# A nanobody against a Moraxellaceae transcriptional regulator

The target is a transcriptional regulator from Moraxellaceae, possibly a single domain of it: MLEDAKTILCRRLKSTRKLRKMTLEALGVAIGLDESCASTRISRYENGIHAIEPNTAERLAQVLNVPLSYFYAPDDELAELNQIFYELNPEDQEKLLLFARTLKQTHPQ

The starting binder is a nanobody, numbered sequentially like the target: QVQLVESGGGLVQPGGSLRLSCAASRSLGGLLFAGWYRQAPGKERESVASHYIRGIIFYADSVKGRFTISRDNAKNTVYLQMNSLKPEDTAVYYCTTLYEEQGEPSWGQGTQVTVSS

Folding the sequences together gives this model.
Amino acid sequence: MLEDAKTILCRRLKSTRKLRKMTLEALGVAIGLDESCASTRISRYENGIHAIEPNTAERLAQVLNVPLSYFYAPDDELAELNQIFYELNPEDQEKLLLFARTLKQTHPQ
Amino acid sequence: QVQLVESGGGLVQPGGSLRLSCAASRSLGGLLFAGWYRQAPGKERESVASHYIRGIIFYADSVKGRFTISRDNAKNTVYLQMNSLKPEDTAVYYCTTLYEEQGEPSWGQGTQVTVSS
């Protein structure tokens, strides 16, 4: 089933926070929200009630330790690839990119 | 839980400098973020600076260019260097941390910073 960008963002935000076993309050505090409103604000982001400004999305990504692109990748395989690349050290990142370029040259569309 | 102890606050004249320290009761390994908040009388607590696991740092617009957050892993300490202080920087400053295995942030008790002409 295809998902729109808002649904994808909200789903990945919520699932990643839960994977990290992080409370709504903890995530909100970590992105600079006051403790008294943190839980409510994060809940509204996760449920698509409030739009997430780009700078806010960046802070959420940093706290959850995922690349910003993870929230916006149009499918789960591309999101996974983004996360794998993000977790590699610079040497292995270069190797992965070189391999990808080789595949593109060998198997053109 | 992690215990956080802030120090380095005090009274300073406008234009002066202070360095706040936040000593953590455990290693900074596994730290998802460390941050400084402040609360002035009658105002909401606001984020001042955040240091994330991959070294990315955010500052509030009001302190950008004047404040610097840093950490010393050997001393398990997070710092806030505050330069060019202004009266509006007067507040209680709180350290906060969140470790990867924790579900909730830890908070210090705060240290008072007063900037008066």

Every structure and every verdict on binding here comes from computation rather than experiment.

## CDR3 beside the target's Lys21 and Thr23

How would binding shift if the binder took on Gly103Glu, at a CDR3 glycine whose backbone hydrogen-bonds to target Thr23?

It is predicted to strengthen, and this variant becomes the current lead. Glu103 keeps a backbone hydrogen bond to Thr23 and rests against target Lys21, although binder Leu98 loses touch with target Ala26. The added surface, and perhaps a negative charge near the lysine, may explain the gain, though no salt bridge appears.

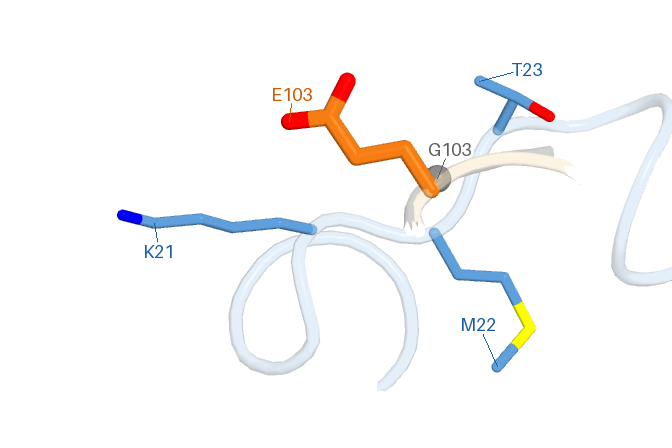
Gly103Glu near target Lys21, Met22 and Thr23, with the old side chain in gray, the new one in orange and target residues in blue. Throughout, dashed lines are the polar contacts of just the one model drawn; the text follows the consensus of the predictions, so the two can differ.

What does Leu98Ser do to affinity, given that this CDR3 leucine lies against target Met22?

It lowers predicted affinity sharply, and Leu98 stays. The variant cannot be placed on the target with confidence. A small polar serine probably cannot cover the methionine as an oily leucine does.

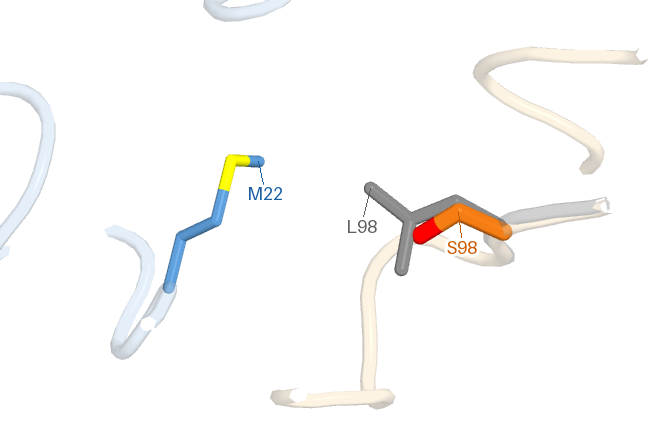
Leu98Ser, overlaid on the earlier design's pose, beside target Met22.

## CDR2 along the target's Glu58 to Asn65 stretch

What's the likely effect of Ile56Met, where the CDR2 isoleucine touches target Gln62?

Likely a gain in binding, so Met56 joins the current lead. It keeps the Gln62 contact and also reaches target Glu58, while binder Leu98 regains target Ala26. A longer, more flexible side chain seems able to lie along more of this helix.

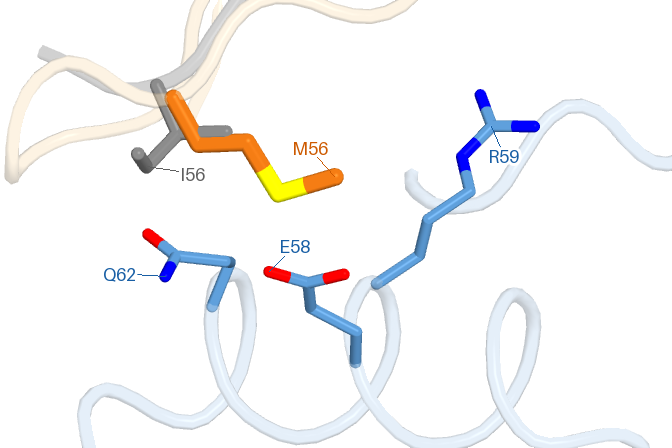
Ile56Met with target Glu58, Arg59 and Gln62.

How does predicted affinity change with Ser50Gly, which removes a CDR2 hydroxyl that hydrogen-bonds to target Arg59?

It holds about steady, and the current lead keeps Ser50. Gly50 has no lasting contact with the target. Binder Tyr52 loses its own hydrogen bond to Arg59 but settles against that residue and target Ala30, which may compensate. The serine's bond appears dispensable.

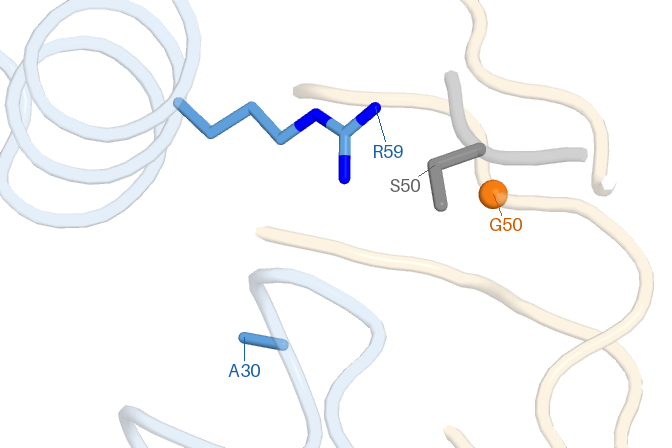
Ser50Gly with target Ala30 and Arg59.

Is Arg54Phe better, worse or the same as the current lead? This CDR2 arginine hydrogen-bonds to target Asn65 and to both the side chain and backbone of target Tyr86, and also leans on that tyrosine.

It is predicted to be far worse, with no dependable binding position, and is dropped. Phenylalanine could in principle stack on a tyrosine, but it has none of the hydrogen-bond donors that probably anchor the arginine.

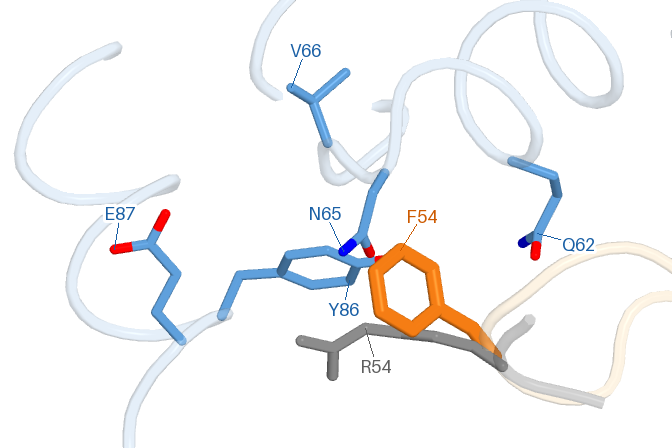
Arg54Phe, overlaid on the earlier design's pose, near target Gln62, Asn65, Val66, Tyr86 and Glu87.

Does Phe58Thr, replacing a CDR2 ring that rests on target Arg59, make the binder hold more tightly or more loosely?

More loosely, by prediction, so Phe58 remains. Thr58 still touches Arg59, but binder Ser50 loses its hydrogen bond to that arginine, and framework residues Tyr37 and Arg45 lose contacts with target Gly32 and Asp34, respectively. New contacts, including binder Glu44 with target Ser36, seem not to make up for this. A broad aromatic face probably suits the arginine better than a short branched side chain.

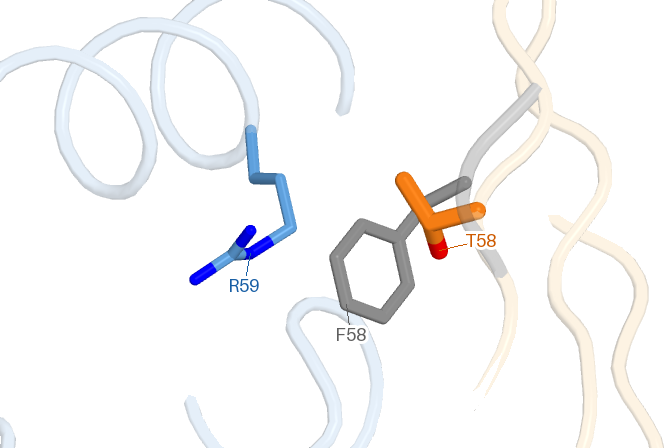
Phe58Thr beside target Arg59.

How would binding shift with Tyr52Gln? The CDR2 tyrosine hydrogen-bonds to target Arg59 and the backbone of target Ala30, while lying against target Gln62 and Val63.

It would likely weaken greatly, and the replacement is set aside. No reliable arrangement of the complex emerges. Glutamine can form hydrogen bonds, but it probably lacks the reach and flat surface needed to bridge these helices.

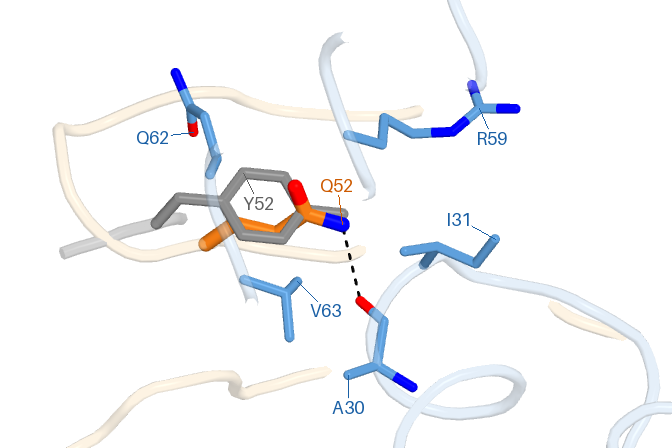
Tyr52Gln among target Ala30, Ile31, Arg59, Gln62 and Val63.

What does Tyr52Phe do to affinity, keeping the ring that meets target Gln62 and Val63 but removing the hydroxyl available to Ala30 and Arg59?

It lowers predicted affinity steeply, leaving the binder's position uncertain, and Tyr52 is retained. Because only the hydroxyl differs, this step points to its hydrogen bonding as important. Together with the glutamine result, it suggests that the site wants a polar tip held on a rigid ring.

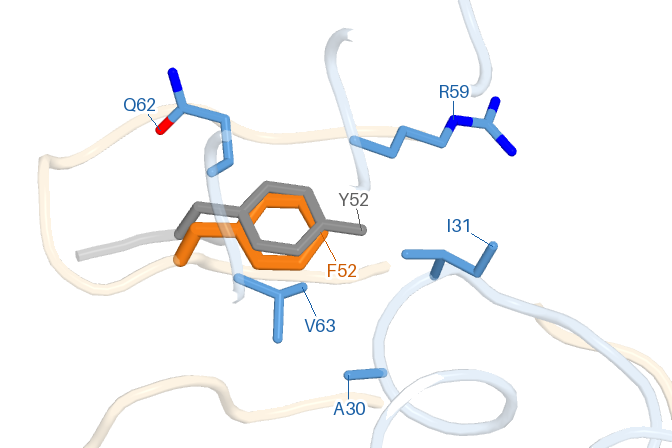
Tyr52Phe among target Ala30, Ile31, Arg59, Gln62 and Val63.

What's the likely effect of Phe58Glu, which offers target Arg59 an acid in place of the ring resting on it?

Likely a large loss in binding, and the current lead is unchanged. The variant yields no trustworthy complex, despite the opposite charges. As with threonine, losing the ring may be the main cost. The target's own Glu58 lies nearby and might also repel the new acid.

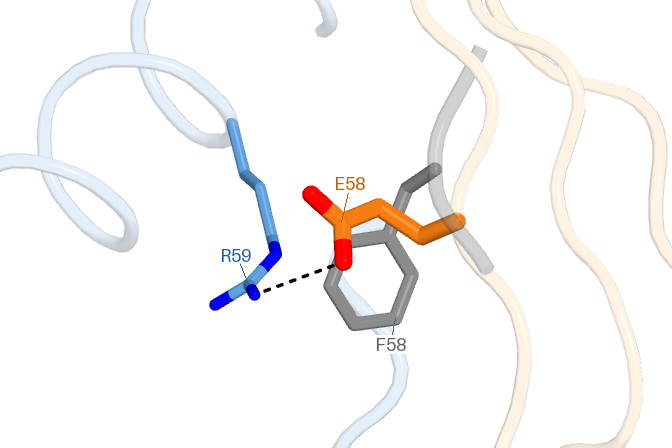
Phe58Glu beside target Arg59.

## Around the target's Ala26 to Gly32 stretch

How does predicted affinity change with Pro105Phe, at a CDR3 proline that sits against target Ala26 and Val29?

It falls a long way, and the phenylalanine is not kept. The modelled binder finds no convincing place on the target. The patch is nonpolar, but its short side chains bring the helix close, and a large ring may not fit.

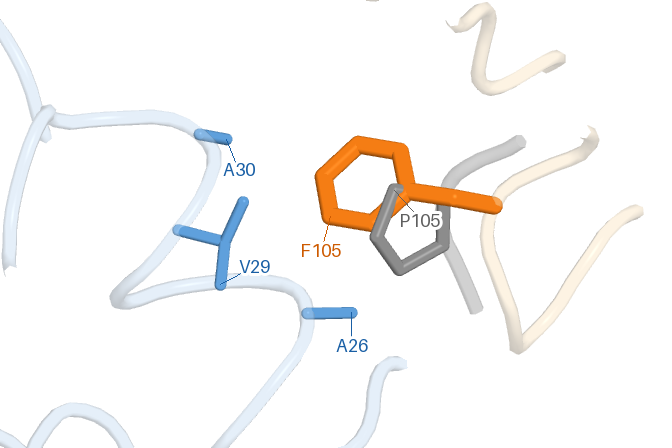
Pro105Phe with target Ala26, Val29 and Ala30.

Is Ser50Lys better, worse or the same as the current lead, with a long basic side chain replacing the serine bonded to target Arg59?

The prediction is much worse, with no well-defined complex, so Ser50 stays. Since glycine is tolerated, the missing serine bond is an unlikely cause. More plausibly, lysine pushes a positive charge into a confined space beside the arginine.

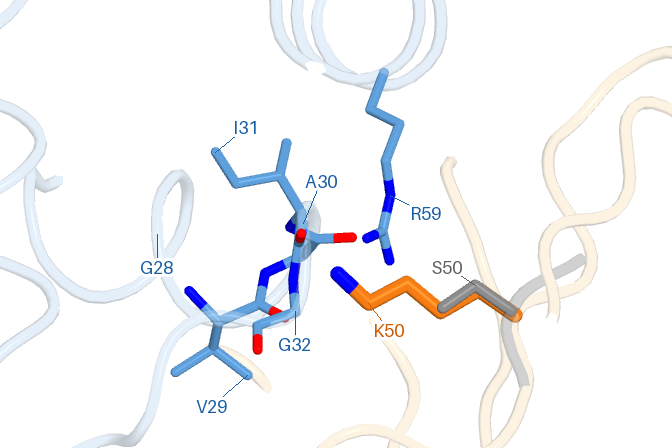
Ser50Lys, overlaid on the earlier design's pose, near target Gly28, Val29, Ala30, Ile31, Gly32 and Arg59.

Does Pro105Val, at the proline touching target Ala26 and Val29, give tighter or looser binding?

Tighter binding is predicted, and Val105 enters the current lead. It touches the same target residues, so the contacts alone do not explain the gain. Valine may fit the patch more snugly or relax the loop's backbone, while avoiding the bulk of phenylalanine.

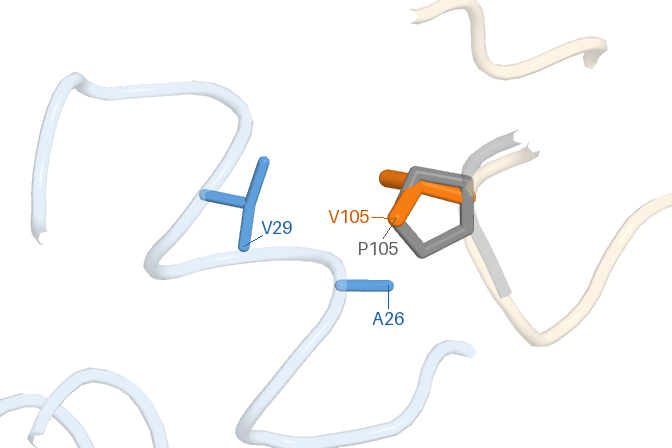
Pro105Val with target Ala26 and Val29.

## The patch at target Asn65 and Tyr86

How would binding shift if Arg54Phe were made now, with Val105 in place and the arginine still bonded to target Asn65 and Tyr86?

It would likely weaken severely again, and Arg54 is kept. The complex once more cannot be modelled with assurance. The gain in CDR3 does not appear to make this distant polar anchor expendable.

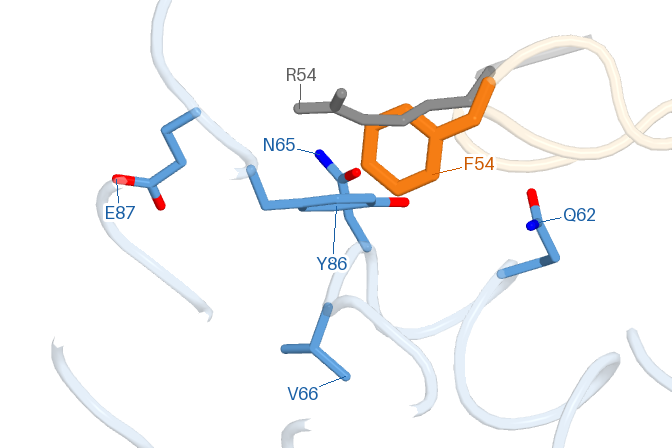
Arg54Phe in the Val105 design, overlaid on the earlier pose, near target Gln62, Asn65, Val66, Tyr86 and Glu87.

What does Arg54Leu do to affinity, putting a smaller nonpolar side chain where arginine meets target Asn65 and Tyr86?

It lowers predicted affinity heavily and is discarded, again without a credible binding position. Leucine and phenylalanine differ in shape but fare alike, which suggests that the arginine's hydrogen bonds, reach or charge matter more than nonpolar contact here.

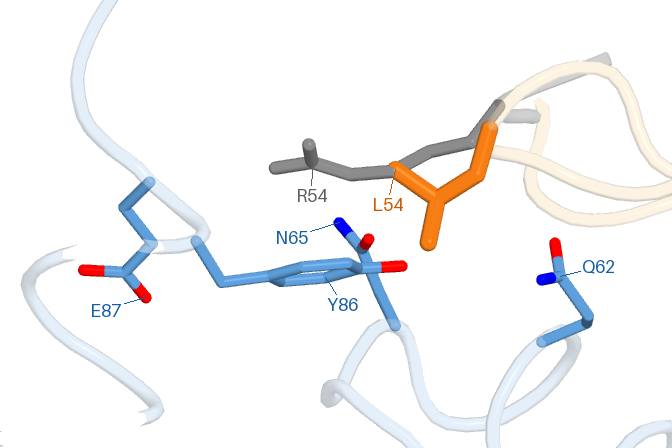
Arg54Leu, overlaid on the earlier design's pose, near target Gln62, Asn65, Tyr86 and Glu87.

## CDR1 and CDR2 near target Ala30 and Asn65

What's the likely effect of Phe33Ser, where the binder's CDR1 ring lies against target Ala30?

Likely a major loss in binding, so Phe33 stays. Ser33 still touches Ala30 and even hydrogen-bonds to its backbone. However, binder Ser50 and Tyr52 lose their bonds to target Arg59, and binder Arg54 loses its bond to the backbone of target Tyr86. The ring may hold the binder at an angle that serves CDR2, a role the newly gained contacts do not seem to fill.

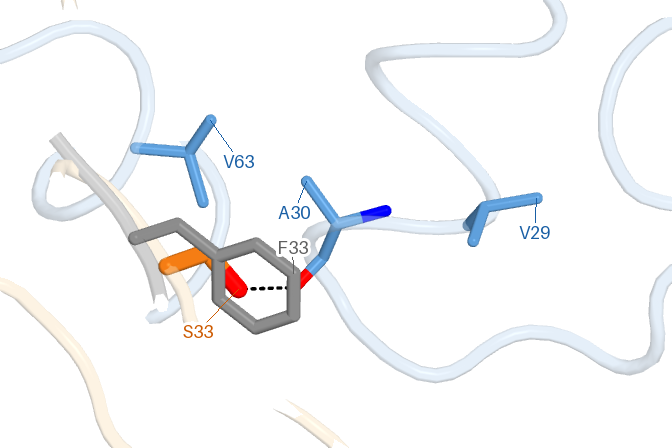
Phe33Ser with target Val29, Ala30 and Val63.

How does predicted affinity change with Ile53Met, at a CDR2 isoleucine that touches target Asn65?

It stays roughly level, and the current lead keeps Ile53. Met53 only grazes Asn65. This position probably contributes little, and the extra length finds no new partner.

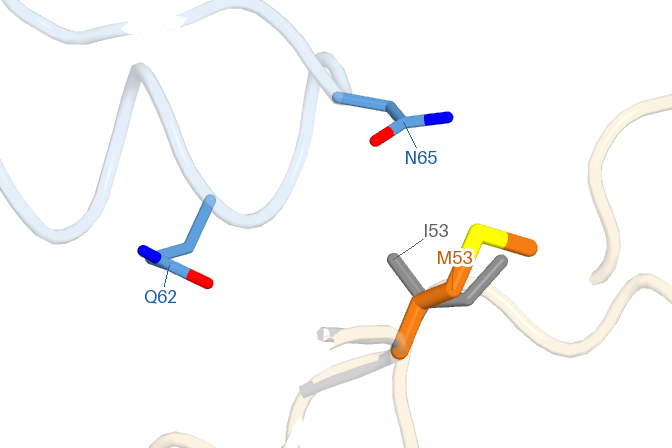
Ile53Met with target Gln62 and Asn65.

Is Ser50Leu better, worse or the same as the current lead, trading the hydrogen bond to target Arg59 for a nonpolar side chain?

About the same, as computed, so Ser50 remains. Leu50 rests on target Ile31, binder Phe33 reaches target Val29, and binder Ser47 bonds to the backbone of target Gly32. These gains may offset the loss of the Ser50 and Tyr52 hydrogen bonds to Arg59. Room for leucine also suggests that the trouble with lysine is its charge or length.

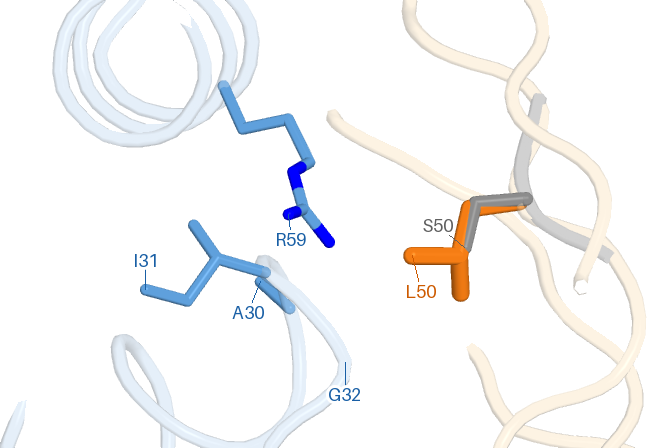
Ser50Leu with target Ala30, Ile31, Gly32 and Arg59.

## CDR3 over target Thr23 to Val29

Does Val105Ser, at the valine nestled against target Ala26 and Val29, bind more tightly or more loosely?

It is expected to bind more loosely, and Val105 is retained. Ser105 makes only faint contact with either residue. Serine seems too small and polar for this patch, just as phenylalanine seems too large.

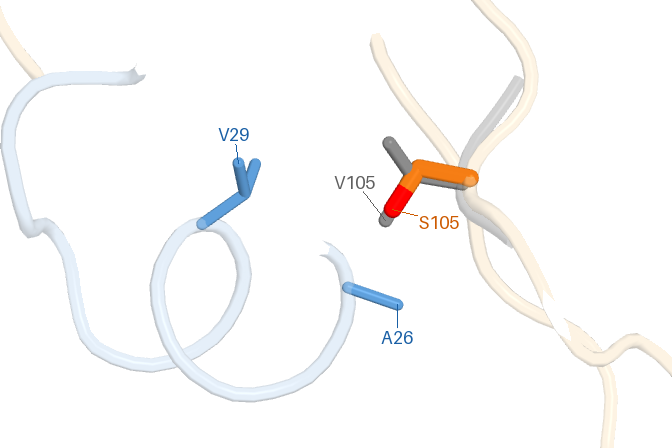
Val105Ser with target Ala26 and Val29.

How would binding shift with Glu104Arg, reversing the charge of a CDR3 residue that just brushes target Thr23 and Ala26?

It would probably not shift much, so Glu104 stays. Arg104 lies against Thr23 and forms a salt bridge with target Glu25. That pair may be too exposed to water to add much.

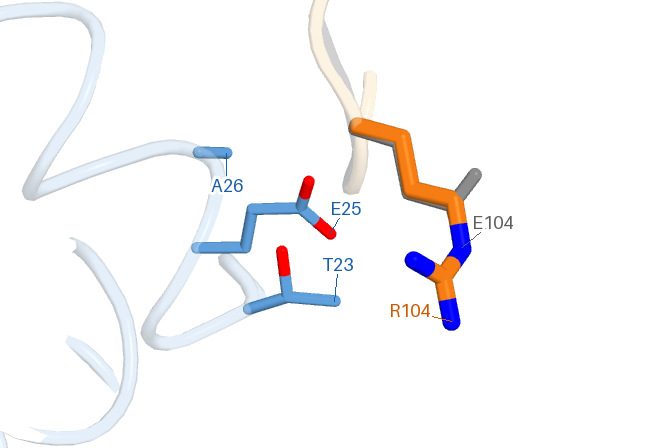
Glu104Arg with target Thr23, Glu25 and Ala26.

## What this target wants from a binder

The best design carries Gly103Glu/Ile56Met/Pro105Val. Its predicted binding is far better than that of the starting nanobody, although its modelled interface is only moderately certain.

Its sequence is: QVQLVESGGGLVQPGGSLRLSCAASRSLGGLLFAGWYRQAPGKERESVASHYIRGMIFYADSVKGRFTISRDNAKNTVYLQMNSLKPEDTAVYYCTTLYEEQEEVSWGQGTQVTVSS

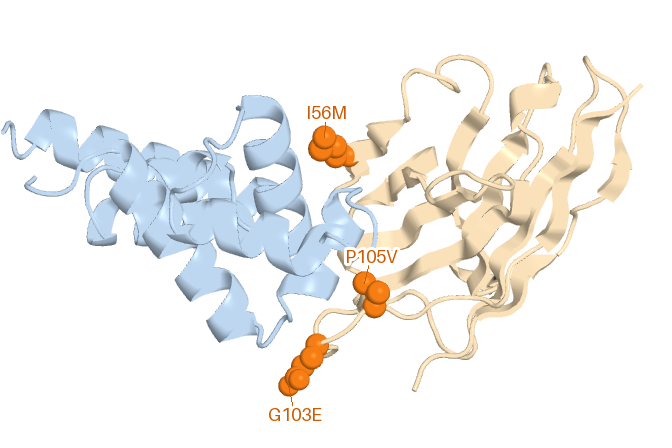
The whole final complex, with the target in pale blue, the binder in pale orange and side chains that differ from the start as orange spheres.

In CDR2, the predictions favor Tyr52, with both ring and hydroxyl, between target Ala30 and the helix bearing Arg59. They also favor Arg54 as a hydrogen-bond donor to target Asn65 and Tyr86, an aromatic Phe58 against target Arg59, and a flexible Met56 along target Glu58 and Gln62.

On the neighboring target surface, they favor nonpolar side chains of matching size: binder Phe33 on Ala30, Leu98 on Met22, and a compact Val105 on Ala26 and Val29. Binder Glu103 adds contact with target Lys21. Framework residues Tyr37, Arg45, Ser47 and Trp107 also meet the target between Val29 and Glu35, but their importance is untested.

Binder positions 50, 53 and 104 tolerate some change without predicted benefit. The predictions argue against lysine at 50, nonpolar replacements at 54, a large ring at 105, and small polar residues at 33, 58, 98 or 105. They also warn against giving up an aromatic or nonpolar contact merely for the prospect of a hydrogen bond or salt bridge.